# Working a nanobody against a helix and a strand

The surface in play pairs a helical stretch with the strand that follows it. The helices offer a mixed face: D71, V75, Q77, K80, D81, I83, A84 and N87. W90 sits in the loop after them, and V93 and I95 lie on the strand. It is part of a transcription-repair coupling factor from Verrucomicrobiota, a protein that links stalled transcription to DNA repair.

Target: MLVHTVYFYLKPEISESEKAQFVKQVKTLEKIETVRSFYVGTPAATPDRPVIRKDYSVALTVVLDDLEGHDIYQVHQIHKDFIANNNHLWAEVVIYDAN

The binder is a nanobody, numbered straight along its chain. Every structure and every binding outcome here is computed; none has been measured.

Starting binder: DVQLQESGGGSVQAGGSLTLSCTASGLEFGIDIFGWYRQAPGKERELIATIIDERGTNYKDSVQGRFIITRDNTGDNTKSTVTLQMNRLKPEDTAVYYCNTRPWYRPKETWGQGTRVTVSS

Here is the predicted structure of the unmutated complex.
Amino acid sequence: MLVHTVYFYLKPEISESEKAQFVKQVKTLEKIETVRSFYVGTPAATPDRPVIRKDYSVALTVVLDDLEGHDIYQVHQIHKDFIANNNHLWAEVVIYDAN
Amino acid sequence: DVQLQESGGGSVQAGGSLTLSCTASGLEFGIDIFGWYRQAPGKERELIATIIDERGTNYKDSVQGRFIITRDNTGDNTKSTVTLQMNRLKPEDTAVYYCNTRPWYRPKETWGQGTRVTVSS
């Protein structure tokens, strides 16, 4: 299995209502056929500690079968549409892939 | 590293057409974002069209319906040719045109050298 973890850093001028709409757009990625499990959220209200990063806007975790499933996900039309429609909202995206 | 080569600029009479080309190498999965910008004399550089693929195109209102951006990726998705077909050209389209690309996940851009387009009335 491959765990694809993504942290979106939205531009500071993006409103809470725009962020909520962005989360709905992120959820469309679940329809990609190689996705085994899918979770999207915002920073949790765990206690502040130096080791905990809460500076991201939206976190996405996608579980895929393998590297082939990852490559299909990356170039999938749904993923391309998501980027085309939403890339203006983020300042940066950070990705951690593990297997 | 991403590398860009532009071509196709030149002079044309108003109402004419030109095709600009941008050849790119060193891409990631063929999902990098491309743009065409232009800078008219005495004006700021402006974005006029973007592309990820044939479904993911956007145009500035002033060129919508006249300019067509297309992209063709090579088989391994590490190389692309991005084309700007410019139809029904007007003197106000006179500018230096720049190809640009960035990864979808950050704003770190690579720019072409620019190609001059002159439209005579």

In the starting model, all three binder loops take part. In CDR1, F29 lies against the target's D71 and V75, I31 against K80, and I33 against I83 and N87. In CDR2, I52 covers I83 and A84, D53 hydrogen-bonds to Q77, and R55 forms a salt bridge with D81. In CDR3, R102 hydrogen-bonds to N87, W104 sits among H79, I83, W90, V93 and I95, and Y105 pairs with V93 backbone to backbone. Each round tries a swap on the template, the best design so far.

Round 1. The swap is I31S, in CDR1. I31 rests its greasy side chain on the target's K80. If I had to sum up I31S in a word, it'd be worse, as predicted, and the template stays. The model finds no placement for S31 that it trusts, so there are no new contacts to read. A likely reason is that serine is small and polar, with little to lay along K80.

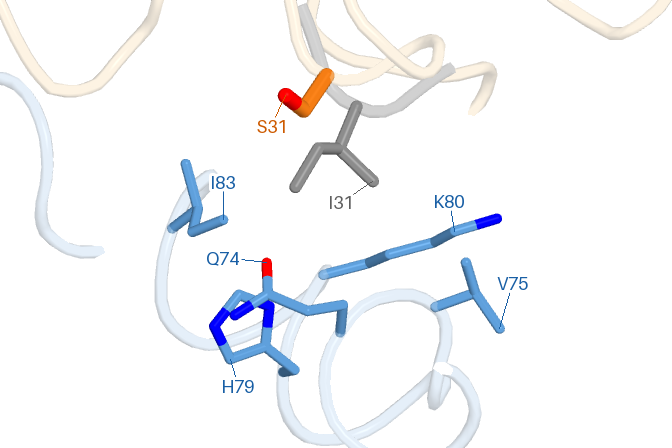
I31S beside target residues Q74, V75, H79, K80 and I83, with the old side chain in gray, the new one in orange and the target in blue. Each close-up shows one of several predicted models, with close polar atoms joined by dashes; the text counts only contacts that most of the models share.

Round 2. The swap is D53E, in CDR2. D53 hydrogen-bonds to the target's Q77 and also leans on K80. Taken on its own, D53E appears to disfavor binding in the prediction, so the template is unchanged. E53 gets no dependable pose. The charge is the same, so the extra length of glutamate may be what this spot tolerates poorly.

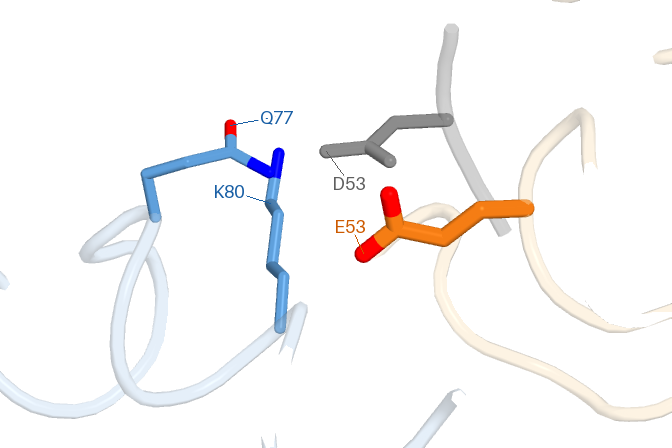
D53E beside target residues Q77 and K80.

Round 3. Two swaps arrive together: F29D in CDR1 and R55D in CDR2. F29 covers the target's D71 and V75, while R55 touches Q77 and pairs its charge with D81. The F29D and R55D pair is predicted to be unfavorable for binding, and the template stays. Neither new residue is placed with confidence. Both swaps bring negative charge toward a target acid, D71 or D81, which probably hurts, but nothing here separates their shares.

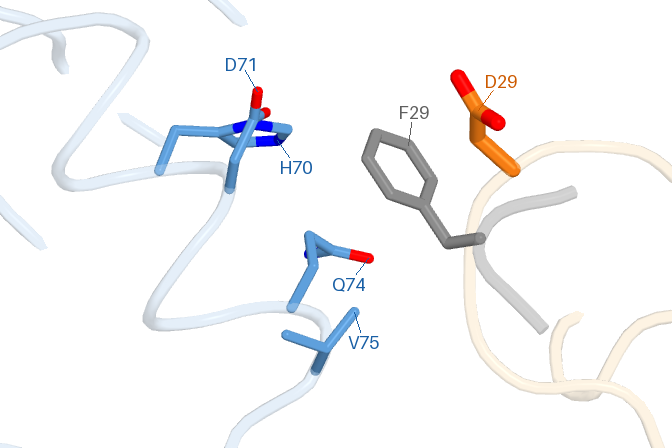
F29D laid onto the earlier design's pose, beside target residues H70, D71, Q74 and V75.

Round 4. Back to CDR1 with I31M, where the template's isoleucine sits on the target's K80. With I31M, the binder may well bind the target less avidly, by the model's estimate, and the template holds. M31 has no settled position. Methionine is also greasy, so lost polarity or charge can't be the story, and the contacts offer no explanation.

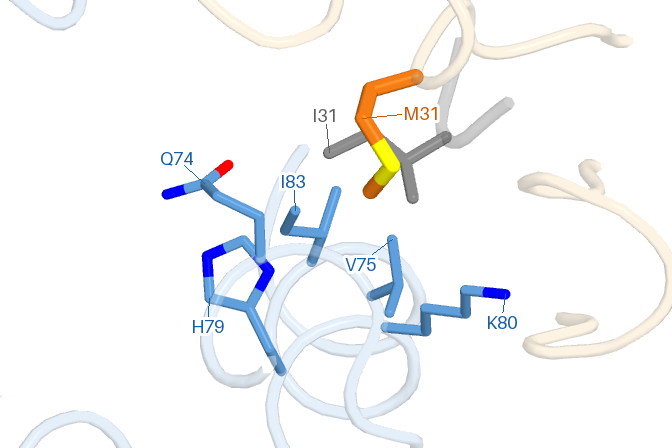
I31M beside target residues Q74, V75, H79, K80 and I83.

Round 5. The swap is I33L, also in CDR1. I33 nestles against the target's I83 and N87. Variant I33L is annotated as affinity-lowering, a computed label, and isoleucine stays in the template. The model can't place L33 reliably. The two side chains have the same size and the same greasy character, so only their branching differs, and the contacts don't show why that should matter.

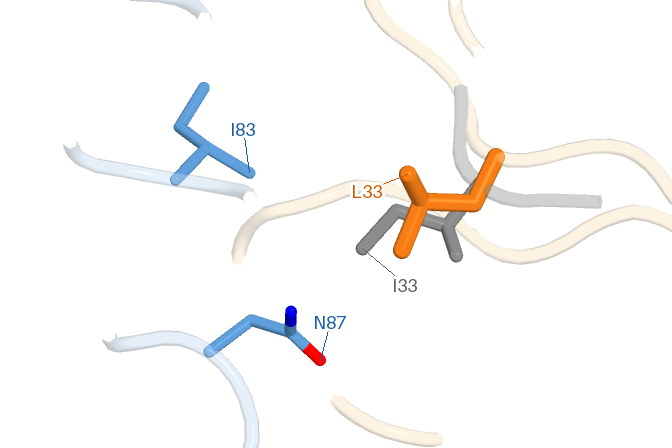
I33L beside target residues I83 and N87.

Round 6. The same kind of exchange moves to CDR2 with I52L. I52 covers the target's I83 and A84. If I52L is introduced into the binder, binding to the target is predicted to improve, and L52 joins the template. L52 keeps both neighbors and adds K80. The wider greasy contact probably helps.

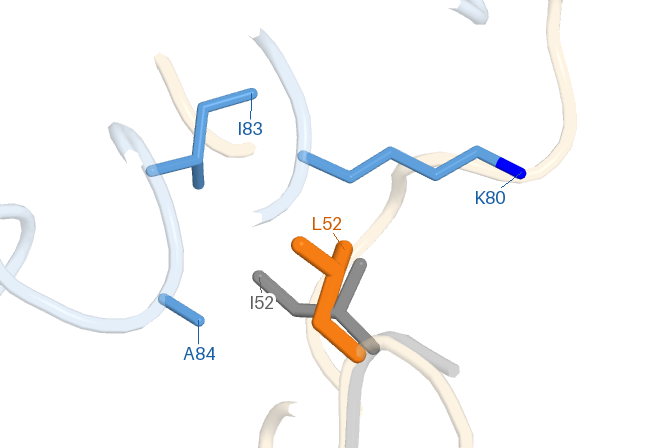
I52L beside target residues K80, I83 and A84.

Round 7. The swap is I31Y, in CDR1. The template still has isoleucine here, resting on the target's K80. If I had to sum up I31Y in a word, it'd be worse, and by a large predicted margin, so the template is kept. Y31 has no trustworthy pose. Tyrosine is much bulkier than isoleucine and carries a polar hydroxyl, and either could be a poor match for this spot.

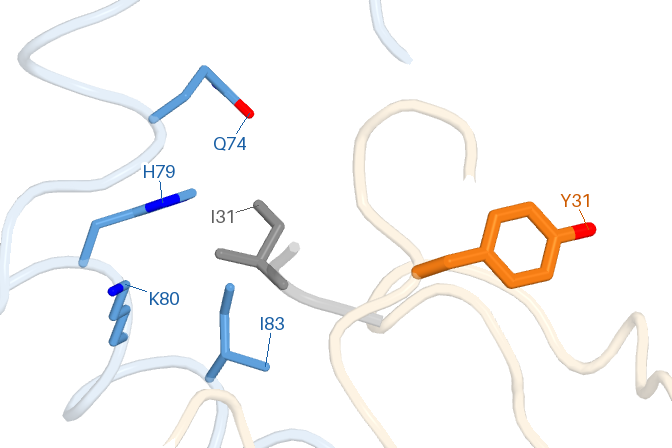
I31Y laid onto the earlier design's pose, beside target residues Q74, H79, K80 and I83.

Round 8. The swap is G56N, in CDR2. G56 has no side chain to offer and only grazes the target's A84. Taken on its own, G56N appears to favor binding, with a large predicted gain, and N56 enters the template. The asparagine now hydrogen-bonds to D81 and lies against A84. The likely reason is that a polar side chain gives D81 a partner where there was none.

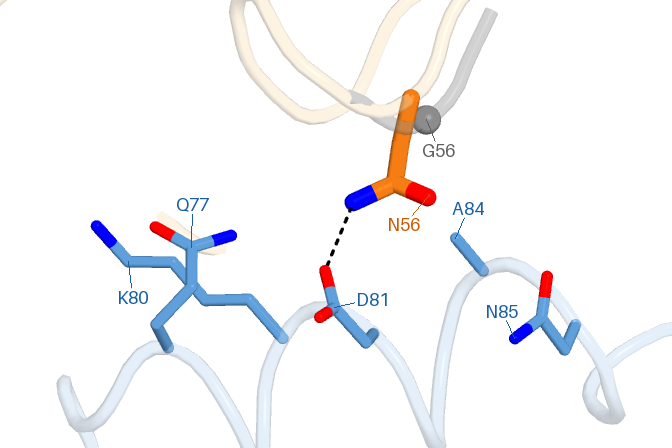
G56N beside target residues Q77, K80, D81, A84 and N85.

Round 9. The swap is P107M, in CDR3. P107 sits at the edge, just brushing the target's A91. P107M is predicted to be neutral for binding, so the template carries on as it was. M107 reaches W90 as well as A91, but lightly in both cases. Contacts this faint may simply be too weak to count.

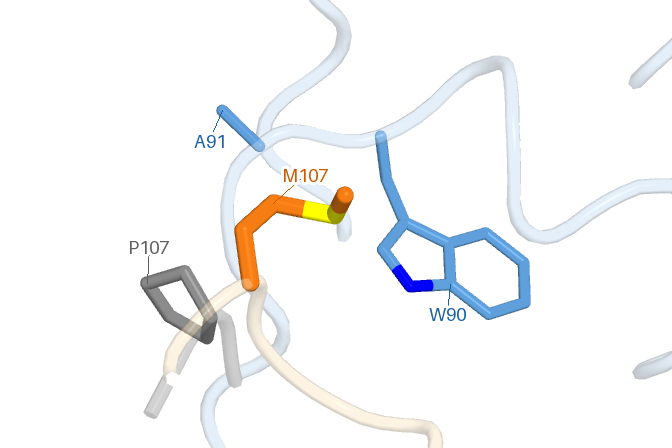
P107M beside target residues W90 and A91.

Round 10. The swap is L52F, at the CDR2 position that now holds leucine. L52 covers the target's K80, I83 and A84. With L52F, the binder may well bind the target far less avidly, according to the prediction, and leucine stays. F52 touches the same three residues, so the contact list doesn't account for the drop. The larger aromatic ring may fit less comfortably, though that is a guess.

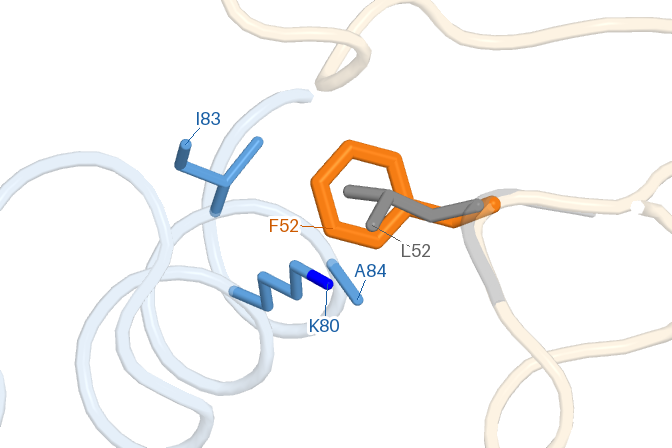
L52F beside target residues K80, I83 and A84.

Round 11. The swap is I33D, in CDR1. In the current template, I33 rests on the target's N87. Variant I33D is annotated as strongly affinity-lowering, again by computation, and the template is kept. D33 only skims N87, and the binder's R102 loses its hydrogen bond to that same residue. Trading a greasy side chain for a charged one probably costs the packing here.

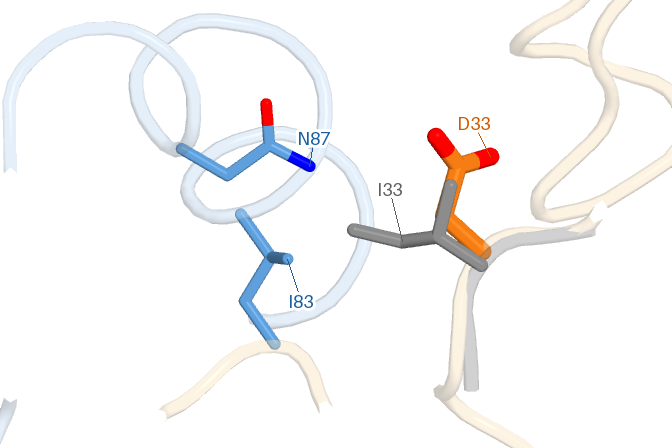
I33D beside target residues I83 and N87.

Round 12. The swap is R55K, in CDR2. R55 lies along the target's Q77 and forms a salt bridge with D81. If R55K is introduced into the binder, binding to the target is predicted to stay about the same, and the template keeps its arginine. K55 still lies on Q77, but the salt bridge is no longer seen. Lysine keeps the positive charge, which may be enough near D81.

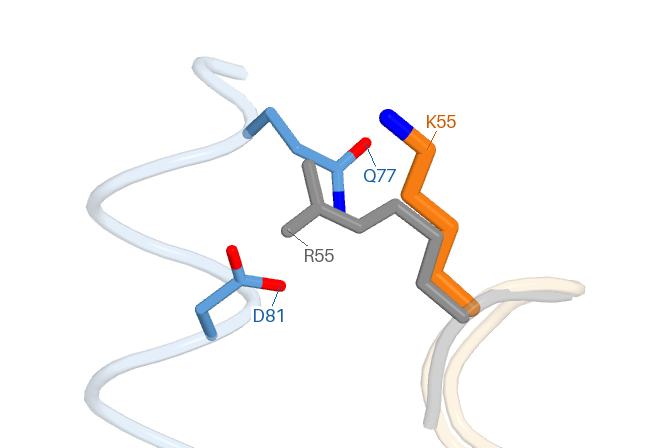
R55K beside target residues Q77 and D81.

Round 13. The swap is R102Q, in CDR3. R102 hydrogen-bonds to the target's N87. If I had to sum up R102Q in a word, it'd be neutral, as predicted, and the template stays put. Q102 has only a light touch on N87, but the backbone of the binder's W104 picks up a hydrogen bond to it. That may offset the loss.

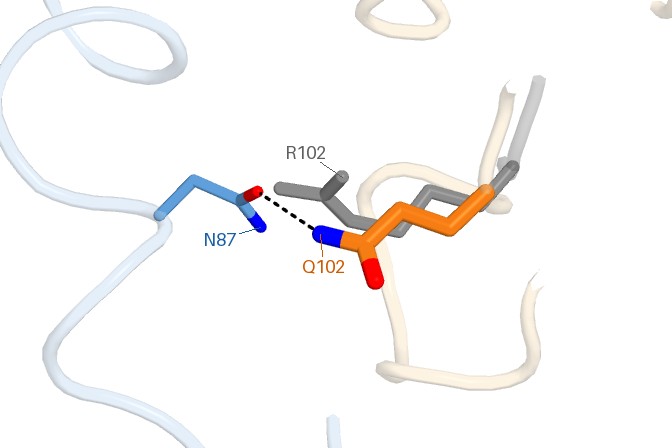
R102Q beside target residue N87.

Round 14. The swap is D53G, in CDR2. D53 hydrogen-bonds to the target's Q77, although its negative charge also sits close to that of D81. Taken on its own, D53G appears to disfavor binding, with a large predicted loss, so aspartate stays. G53 has no reliable pose. Glycine has no side chain to bond with Q77, and that loss seems to outweigh any relief from the nearby like charge.

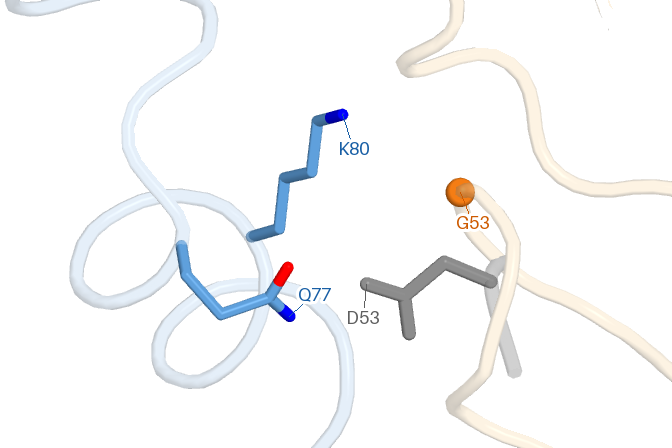
D53G beside target residues Q77 and K80.

Round 15. Two swaps come together: I31L in CDR1 and T57I in CDR2. I31 sits on the target's K80, while T57 has no steady contact with the target. The I31L and T57I pair is predicted to be favorable for binding, and both enter the template. L31 keeps K80 and adds I83; I57 still has no steady contact. The added greasy contact at 31 is a plausible source of the gain, but the pair was never split.

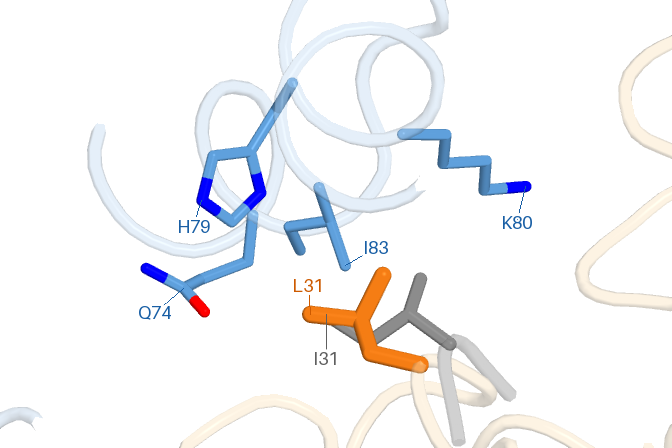
I31L beside target residues Q74, H79, K80 and I83.

Round 16. Two CDR1 swaps come together: F29L and L31F. F29 now covers the target's H70, D71, Q74 and V75, and L31 covers K80 and I83. With F29L and L31F, the binder may well bind the target far less avidly, by prediction, and the template stands. L29 loses steady contact, F31 keeps I83 but not K80, and D53 also comes away from K80. P107 gains A91, evidently too little to compensate. Leucine is smaller than phenylalanine and may not span the patch F29 covers, though the two swaps can't be judged apart.

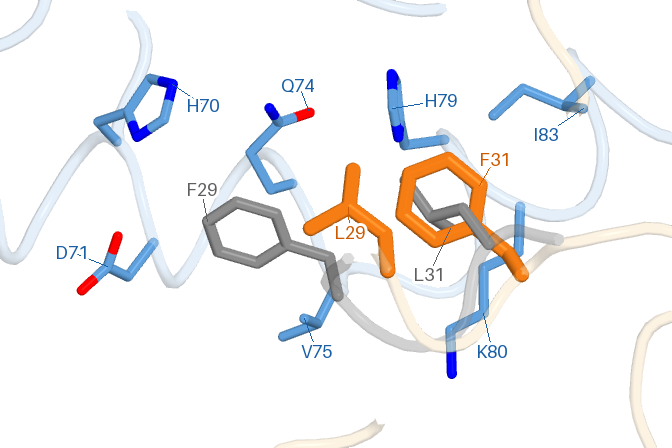
F29L and L31F beside target residues H70, D71, Q74, V75, H79, K80 and I83.

The overall best is therefore the template from round 15, which carries I31L, I52L, G56N and T57I. It is predicted to bind far better than the starting design.

Final binder: DVQLQESGGGSVQAGGSLTLSCTASGLEFGLDIFGWYRQAPGKERELIATILDERNINYKDSVQGRFIITRDNTGDNTKSTVTLQMNRLKPEDTAVYYCNTRPWYRPKETWGQGTRVTVSS

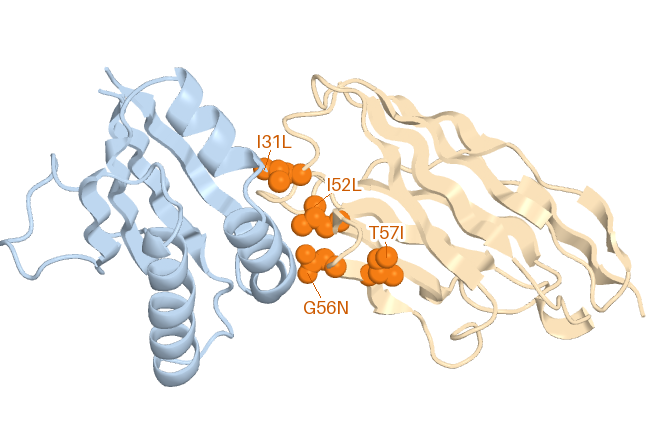
The whole final complex, with the target in pale blue, the binder in pale orange and the side chains that differ from the start as orange spheres.

What does this target seem to want? Along the helices, the predictions favor greasy side chains of moderate size. Leucine does best at 52, and phenylalanine there is costly. Leucine also looks good at 31, though it was tested only alongside T57I; serine, methionine and tyrosine all fare worse there. At 33, isoleucine is preferred over both leucine and aspartate. Position 29 appears to want its broad aromatic ring, but both of its replacements came with a second swap, so that lesson is tentative.

The polar positions are just as particular. The predictions favor aspartate at 53, facing Q77, over a longer acid or no side chain at all. Asparagine at 56 gives D81 a hydrogen-bonding partner and brings a large predicted gain. At 55, arginine and lysine come out about level, so a positive charge near D81 looks sufficient, while an acid there is best avoided, with the caution that it was tried only together with F29D.

In CDR3, positions 102 and 107 look forgiving of the one swap each received. W104 and Y105 line the W90 and strand side of the interface and were never changed, so keeping them is the cautious choice, not a tested one.